# A helical minibinder against a GntR-type protein

The target is an HTH gntR-type domain-containing protein from Gammaproteobacteria, a member of a family of bacterial transcriptional regulators.

Target sequence: MNKTALRVGNATHASRIYEILRRDIVNGCFQAGEKIAINALKERYCVGLSPLREALNKLAAYGLLTQENQRGFRIPRLDRSELDDIAQMRRKLECMALEQAIRYGDAEWESELLAAAHRLRRANGEDVEHWEHTHGRFHQTLVASCGSAWLLRFIEQLHDQFDRYRRLAPENSSIREVLDAQHDELVELALKRDIKAASLLLENHIMLSHQVALGSCRS

The site is mostly helical, with a hydrophobic patch formed by Ile175, Val178, Met207, Leu208 and Val212. Polar residues border it, among them Ser174, Glu177, Glu185 and the loop residue Asn172. The binder, 63 residues long, meets this surface with its second and third helices.

Starting binder: SPPTPEELAARRAEVAELLAELEEIRHSDDKKRKVRIKARALLAAVEVGDEDLWNETASALEQ

Here is the predicted structure of the unmutated complex.
Amino acid sequence: MNKTALRVGNATHASRIYEILRRDIVNGCFQAGEKIAINALKERYCVGLSPLREALNKLAAYGLLTQENQRGFRIPRLDRSELDDIAQMRRKLECMALEQAIRYGDAEWESELLAAAHRLRRANGEDVEHWEHTHGRFHQTLVASCGSAWLLRFIEQLHDQFDRYRRLAPENSSIREVLDAQHDELVELALKRDIKAASLLLENHIMLSHQVALGSCRS
Amino acid sequence: SPPTPEELAARRAEVAELLAELEEIRHSDDKKRKVRIKARALLAAVEVGDEDLWNETASALEQ
Repeated sequence: MNKTALRVGNATHASRIYEILRRDIVNGCFQAGEKIAINALKERYCVGLSPLREALNKLAAYGLLTQENQRGFRIPRLDRSELDDIAQMRRKLECMALEQAIRYGDAEWESELLAAAHRLRRANGEDVEHWEHTHGRFHQTLVASCGSAWLLRFIEQLHDQFDRYRRLAPENSSIREVLDAQHDELVELALKRDIKAASLLLENHIMLSHQVALGSCRS
Repeated sequence: SPPTPEELAARRAEVAELLAELEEIRHSDDKKRKVRIKARALLAAVEVGDEDLWNETASALEQ
């Protein structure tokens, strides 16, 4: 066996497979409600069964898959009431995290936030995966100084779930323009340390994003 | 929860005024003002929770 063929960069083999699968699920590469056999995934991704099963179990634990039996998984269906619940929790937790981030954030946080916003602006009109990466990094950076690793972990899981819906929703360039302007405005308010205005804007941003994402639930 | 008829009528009137303002400045170079008006219209439709008003507003802004 060729040693080069068995190596996976700096991440564990299971962690690498987890990230690839998570991205493909969130990007809609599988149909909602689709049943998937583990052997089909093994062939599709050319990976060993043990690290694949570990990755699939982790995805199921985070709710990005449902385990049907010992050999099969299902992509969760799109569910309007679930999306409403996710959006409501995003509003509560992200606004809480933003308030804490503004209270605790230092000059390093400010510099990182400005850089993340710049990279997001530059990603406009570029390939979708690059934009999605910079968009995720922006929202992570916005709340990164909140002082609670558990709060950040919950927010990240909510974003993964929300993005399944958002990535499948119809696009509207005027709504995207408004959402992009709100990203810049959030930075301005955060740097001013205006907690009330920043929290209100973030809540409005999530409410708007929620309405966009609901487009994935219409037949 | 669905809006009352009074709430819906108020939001429809607000959206109509904002869309008319946007049309009045269609050829203006003031991009920030246009985006602010679009944001207000979308948020008025979202706050009232009426699916038809949201869809009408989003469609009107695409023109």

None of these binders has been made or tested, so all structures and binding effects are predictions. Each design is built on and compared with the template, the best design up to that point. Residues numbered above 63 always belong to the target.

## The rim of the interface

The first design combines Lys34Arg and Glu47Ala, both in helix 2, and should bind the target more tightly than the starting binder. Position 34 has no steady target contact with either side chain. Glu47 only grazes the target's Met207, and alanine gives up even that. Elsewhere, the binder's Glu62 gains a hydrogen bond to the backbone of Ser173. The contacts offer little explanation, and neither change can be credited alone. Both enter the template.

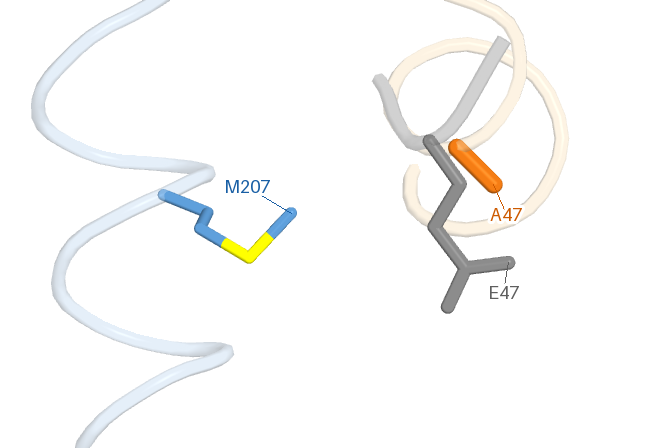
Glu47Ala beside Met207, with the old side chain in gray, the new one in orange and the target's residues in blue. The close-ups each come from a single predicted structure, whose polar contacts are dashed; the text counts only contacts that most of the models share.

Glu62Thr, near the end of helix 3, probably impairs binding severely. In the template, Glu62 lies against the target's Asn172 and hydrogen-bonds to it and to the Ser173 backbone. With threonine, no reliable binding arrangement emerges. The shorter, β-branched side chain may be unable to reproduce those polar contacts, and Glu62 stays.

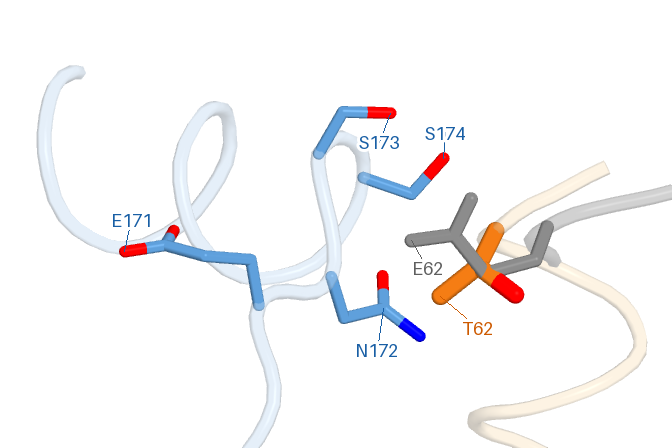
Glu62Thr laid onto the template's pose, with the target's Glu171, Asn172, Ser173 and Ser174.

The complex formed with Glu51Gln, in helix 3, is likely about as tight as the template's. Glu51 forms a salt bridge with the target's Arg218, whereas the neutral glutamine merely brushes Arg80 and Gln211. That ion pair seems to contribute little, as is common where water competes for the charges. The template keeps glutamate.

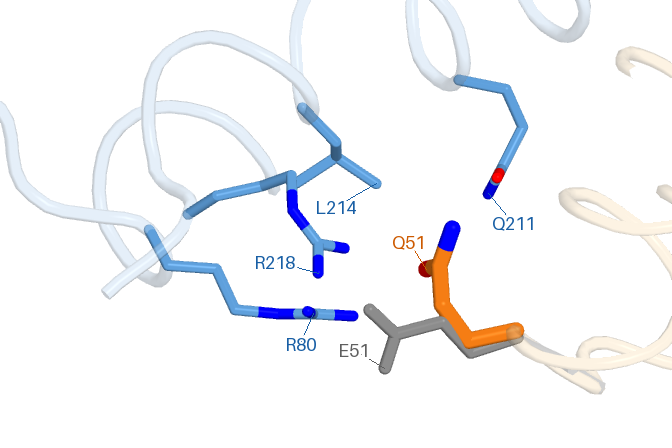
Glu51Gln with the target's Arg80, Gln211, Leu214 and Arg218.

## The binding face of helix 2

With Lys38Gly, the binder's hold on the target is expected to loosen greatly. Lys38 rests against the target's Ser174, donates a hydrogen bond to it and pairs with Glu177. Glycine does none of this. The binder also shifts, so that its Leu42 loses Val178 and its Val46 loses Met207. The lysine appears to fix the position of the helix, which glycine's flexibility may further unsettle. Lys38 is retained.

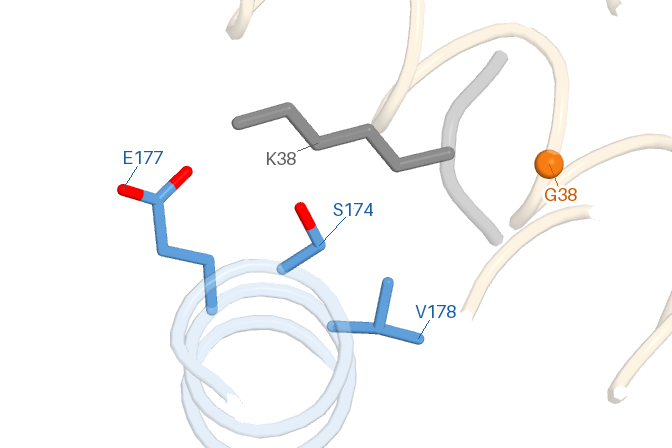
Lys38Gly with the target's Ser174, Glu177 and Val178.

The Leu43Met variant should bind more tightly than the template. Leucine packs against the target's Asn204 and Leu208, while methionine here keeps only Asn204. The binder's Trp54 now reaches Val212, and Glu62 loses its bond to Ser173. A flexible, unbranched side chain may let the neighboring hydrophobic surfaces settle together more comfortably, though the contacts alone do not establish this. Met43 joins the template, and in later models it also lies against Leu208.

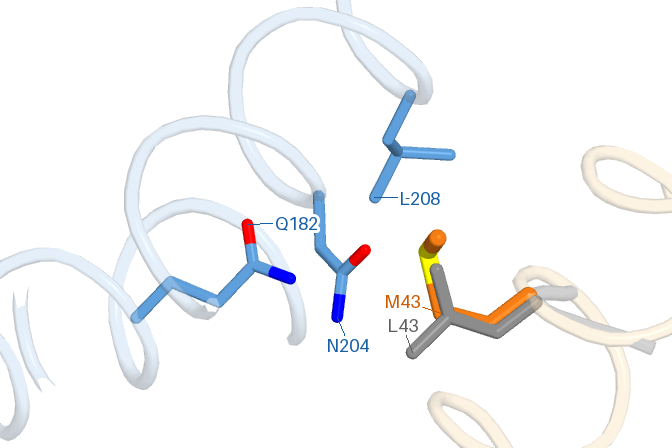
Leu43Met with the target's Gln182, Asn204 and Leu208.

Val35Ala probably impairs binding. Valine sits against the target's Glu177 and Val178, whereas alanine makes only glancing contact with Val178 and Ala181. The binder's Ala39 and Leu42 also lose Val178, although Lys38 moves onto it from its packing against Ser174. New salt bridges, from Lys32 to Glu188 and from Arg36 to Glu185, apparently cannot repay the lost packing. The change is dropped.

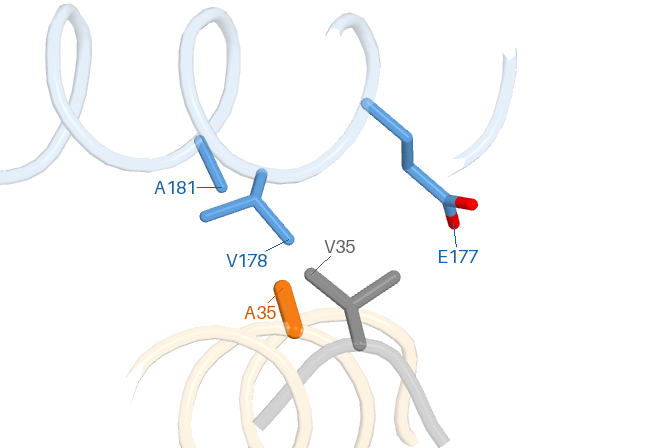
Val35Ala with the target's Glu177, Val178 and Ala181.

With Val35Trp at the same position, the complex is likely far looser than the template's. The indole lies against the target's Ala181 and Glu185 instead of Glu177 and Val178, and the binder's Arg36 again pairs with Glu185. Both replacements give up valine's close fit, which suggests that this spot needs a side chain of matching size. Val35 remains.

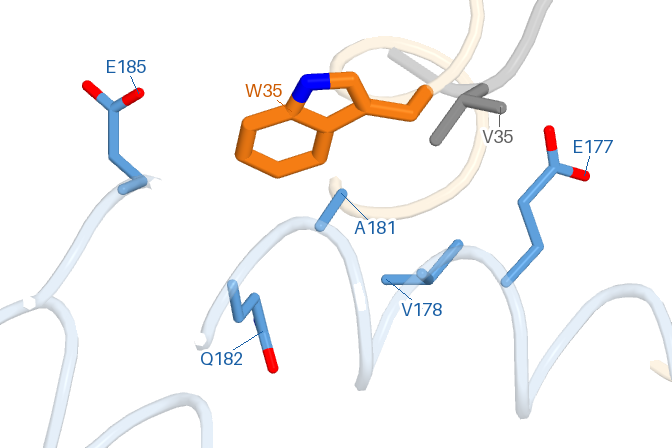
Val35Trp with the target's Glu177, Val178, Ala181, Gln182 and Glu185.

## The surface around Val178

If Glu62Trp is present, the binder's hold is predicted to loosen. In the current template, Glu62 only skims the target's Asn172. Tryptophan hydrogen-bonds to Ser174 and packs against it, Ile175, Val178 and Leu208, but the binder shifts. Lys38 trades its Ser174 packing and Glu177 salt bridge for contact with Val178, Lys31 takes over Glu177, and Ala39 leaves Val178. The ring seems to gain its contacts at the expense of a better arrangement, and it is not adopted.

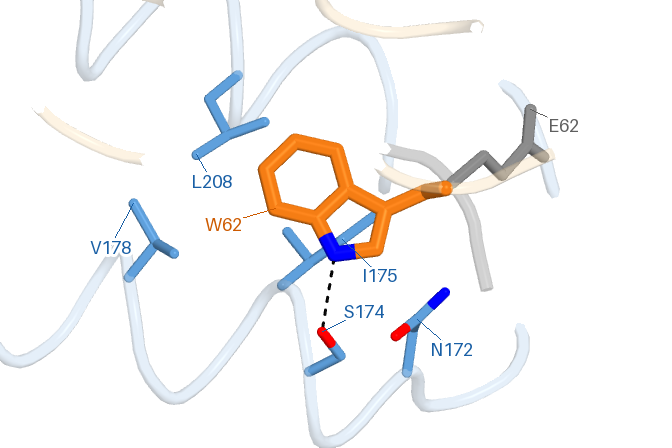
Glu62Trp, with the old binder laid onto the new pose and the target's Asn172, Ser174, Ile175, Val178 and Leu208 drawn.

The Ala39Trp variant should bind more tightly than the template. Alanine, in the middle of helix 2, reaches only the target's Val178. Tryptophan keeps that contact and spreads over Ala181, Gln182, Glu185 and Leu201, while the binder's Arg36 gains a salt bridge to Glu185. Here there appears to be room for an indole, which can cover both hydrophobic residues and the aliphatic stems of polar ones without displacing established contacts. Trp39 enters the template.

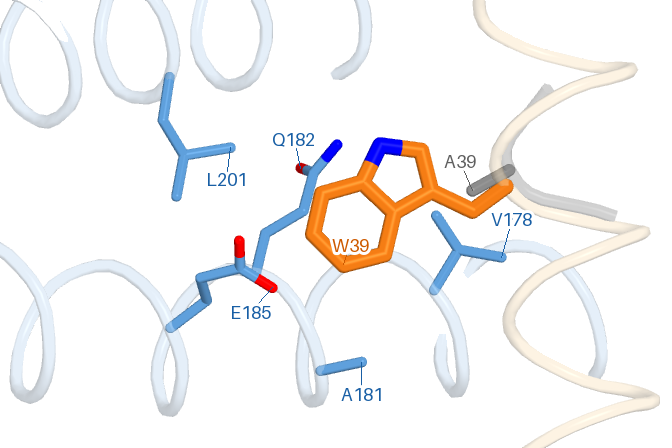
Ala39Trp with the target's Val178, Ala181, Gln182, Glu185 and Leu201.

## Around the acidic edge

Together, Lys38Gln and Glu51Ile probably impair binding severely. Glutamine stays near the target's Ser174, Glu177 and Val178 but scarcely engages them, losing lysine's hydrogen bond and salt bridge. Position 51 exchanges a faint contact with Arg80 for one with Gln211. Given the earlier glycine and glutamine results at these respective positions, loss of Lys38 is the likelier cause, although isoleucine may contribute. Neither change is kept.

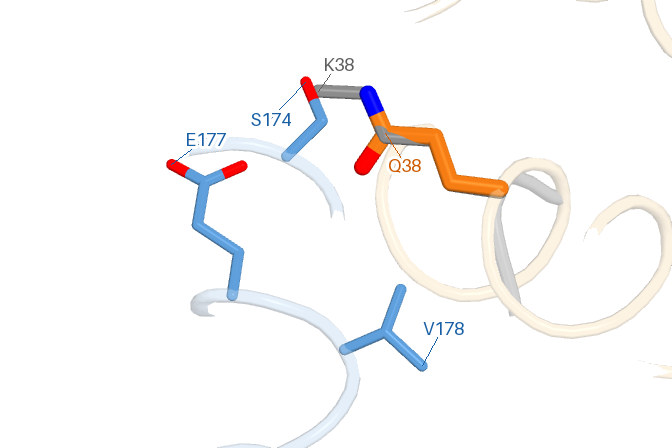
Lys38Gln with the target's Ser174, Glu177 and Val178.

The complex bearing Lys31Gln, early in helix 2, is likely no tighter or looser than the template's. Both side chains sit at the fringe of the target's Glu177. A positive charge near this glutamate seems to matter little unless it makes a steady contact, as Lys38 does. The template is unchanged.

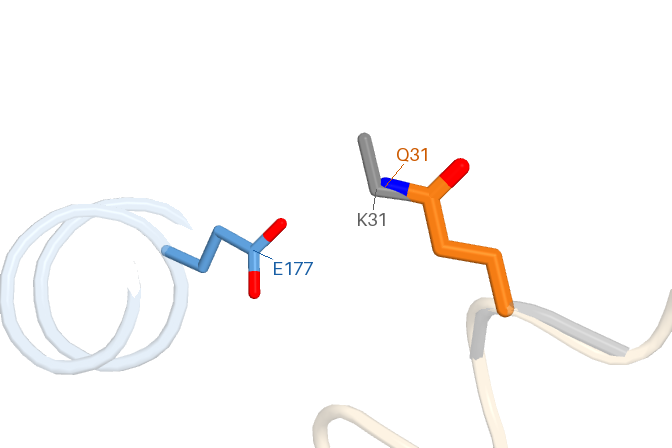
Lys31Gln beside the target's Glu177.

With Trp39Ala and Ala58Gly together, the binder's hold is expected to loosen. Position 39 falls back to touching only the target's Val178, Arg36 loses its salt bridge, and Met43 loses Leu208. In helix 3, Gly58 preserves alanine's backbone hydrogen bond to Asn172, and Glu62 gains contacts with Asn172 and Ser173. The loss is consistent with undoing the earlier tryptophan gain, but glycine's share cannot be separated. Both changes are set aside.

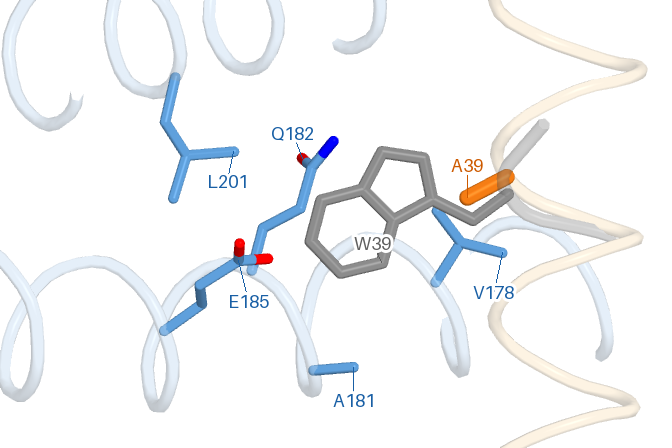
Trp39Ala with the target's Val178, Ala181, Gln182, Glu185 and Leu201.

The variant carrying Val35Lys and Trp54Pro should bind far less tightly than the template. In the template, Val35 packs against the target's Glu177 and Val178, while Trp54 covers Ile175, Leu208, Gln211 and Val212. The variant finds no dependable pose. Lysine puts a long, charged chain in valine's place, and proline removes a broad aromatic surface and may distort helix 3. Either could be responsible, and neither is carried forward.

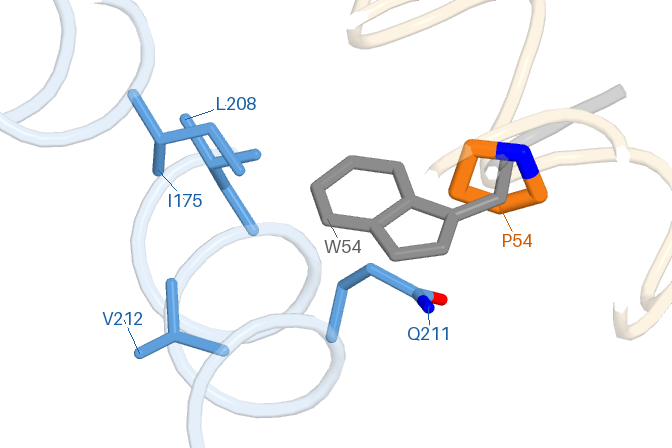
Trp54Pro with the target's Ile175, Leu208, Gln211 and Val212.

Arg36His, in helix 2, probably makes little difference to binding. Arginine forms a salt bridge with the target's Glu185, while histidine has no steady partner. The bridge thus appears dispensable, which suggests that the benefit of Trp39 comes mainly from its own packing. Arg36 stays in the template.

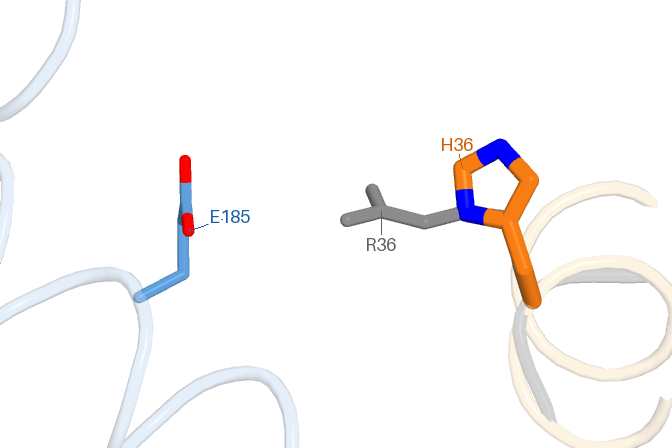
Arg36His beside the target's Glu185.

## Helix 3 and the Asn172 loop

The complex formed with Ala58Pro is likely far looser than the template's. Proline keeps the backbone hydrogen bond to the target's Asn172 and adds packing against Ile175, while Glu62 gains contacts with Asn172 and Ser173. On helix 2, however, Trp39 loses Ala181, and both Met43 and Val46 lose Leu208. Proline lacks the amide hydrogen that a helix needs, and the resulting strain may disturb how both helices sit. Ala58 is retained.

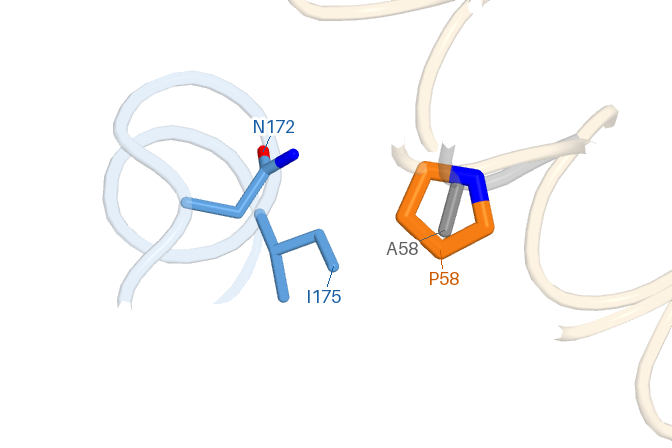
Ala58Pro with the target's Asn172 and Ile175.

With Leu61Lys, the binder's hold is predicted to loosen greatly. The backbone of Leu61 hydrogen-bonds to the target's Ser174, whereas Lys61 has no steady target contact. Lys38 gives up its Ser174 packing and Glu177 salt bridge for contact with Val178, and Met43 loses Leu208. Since lysine offers the same backbone groups, the leucine side chain presumably helps position them, perhaps by packing within the binder. The template keeps Leu61.

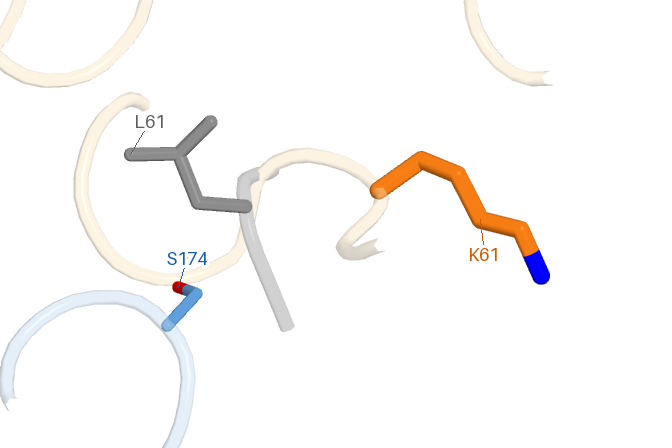
Leu61Lys beside the target's Ser174.

## The assembled interface

The best design carries Lys34Arg, Ala39Trp, Leu43Met and Glu47Ala. It is predicted to bind far more tightly than the starting binder, and its interface is modelled with confidence.

Final binder: SPPTPEELAARRAEVAELLAELEEIRHSDDKKRRVRIKWRALMAAVAVGDEDLWNETASALEQ

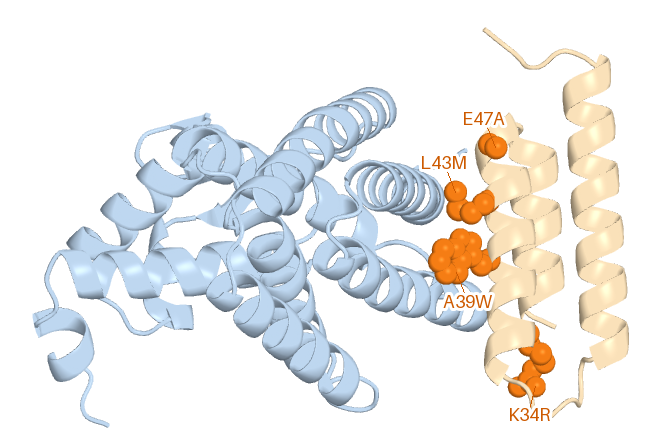
The final complex, with the target in pale blue, the binder in pale orange and the side chains that differ from the start as orange spheres.

The predictions favor a helix 2 whose side chains match the space available. That means a compact valine at position 35 against the target's Glu177 and Val178, tryptophan at 39 extending toward Leu201, and methionine at 43 by Asn204 and Leu208. The binder's Leu42, Val46 and Trp54 complete the hydrophobic face, although none was changed on its own.

Among the polar contacts, the models favor lysine at 38, engaging the target's Ser174 and Glu177. They also favor an intact helix 3, with Ala58 and Leu61 presenting their backbones to Asn172 and Ser174, and glutamate over threonine or tryptophan at 62. Charges at 31, 36 and 51 appear optional.

The changes to avoid, by these predictions, are removing the charge at 38, shrinking or greatly enlarging the side chain at 35, and placing proline in helix 3 or lysine at 61. Added bulk is favored where it covers open target surface and leaves the existing contacts in place.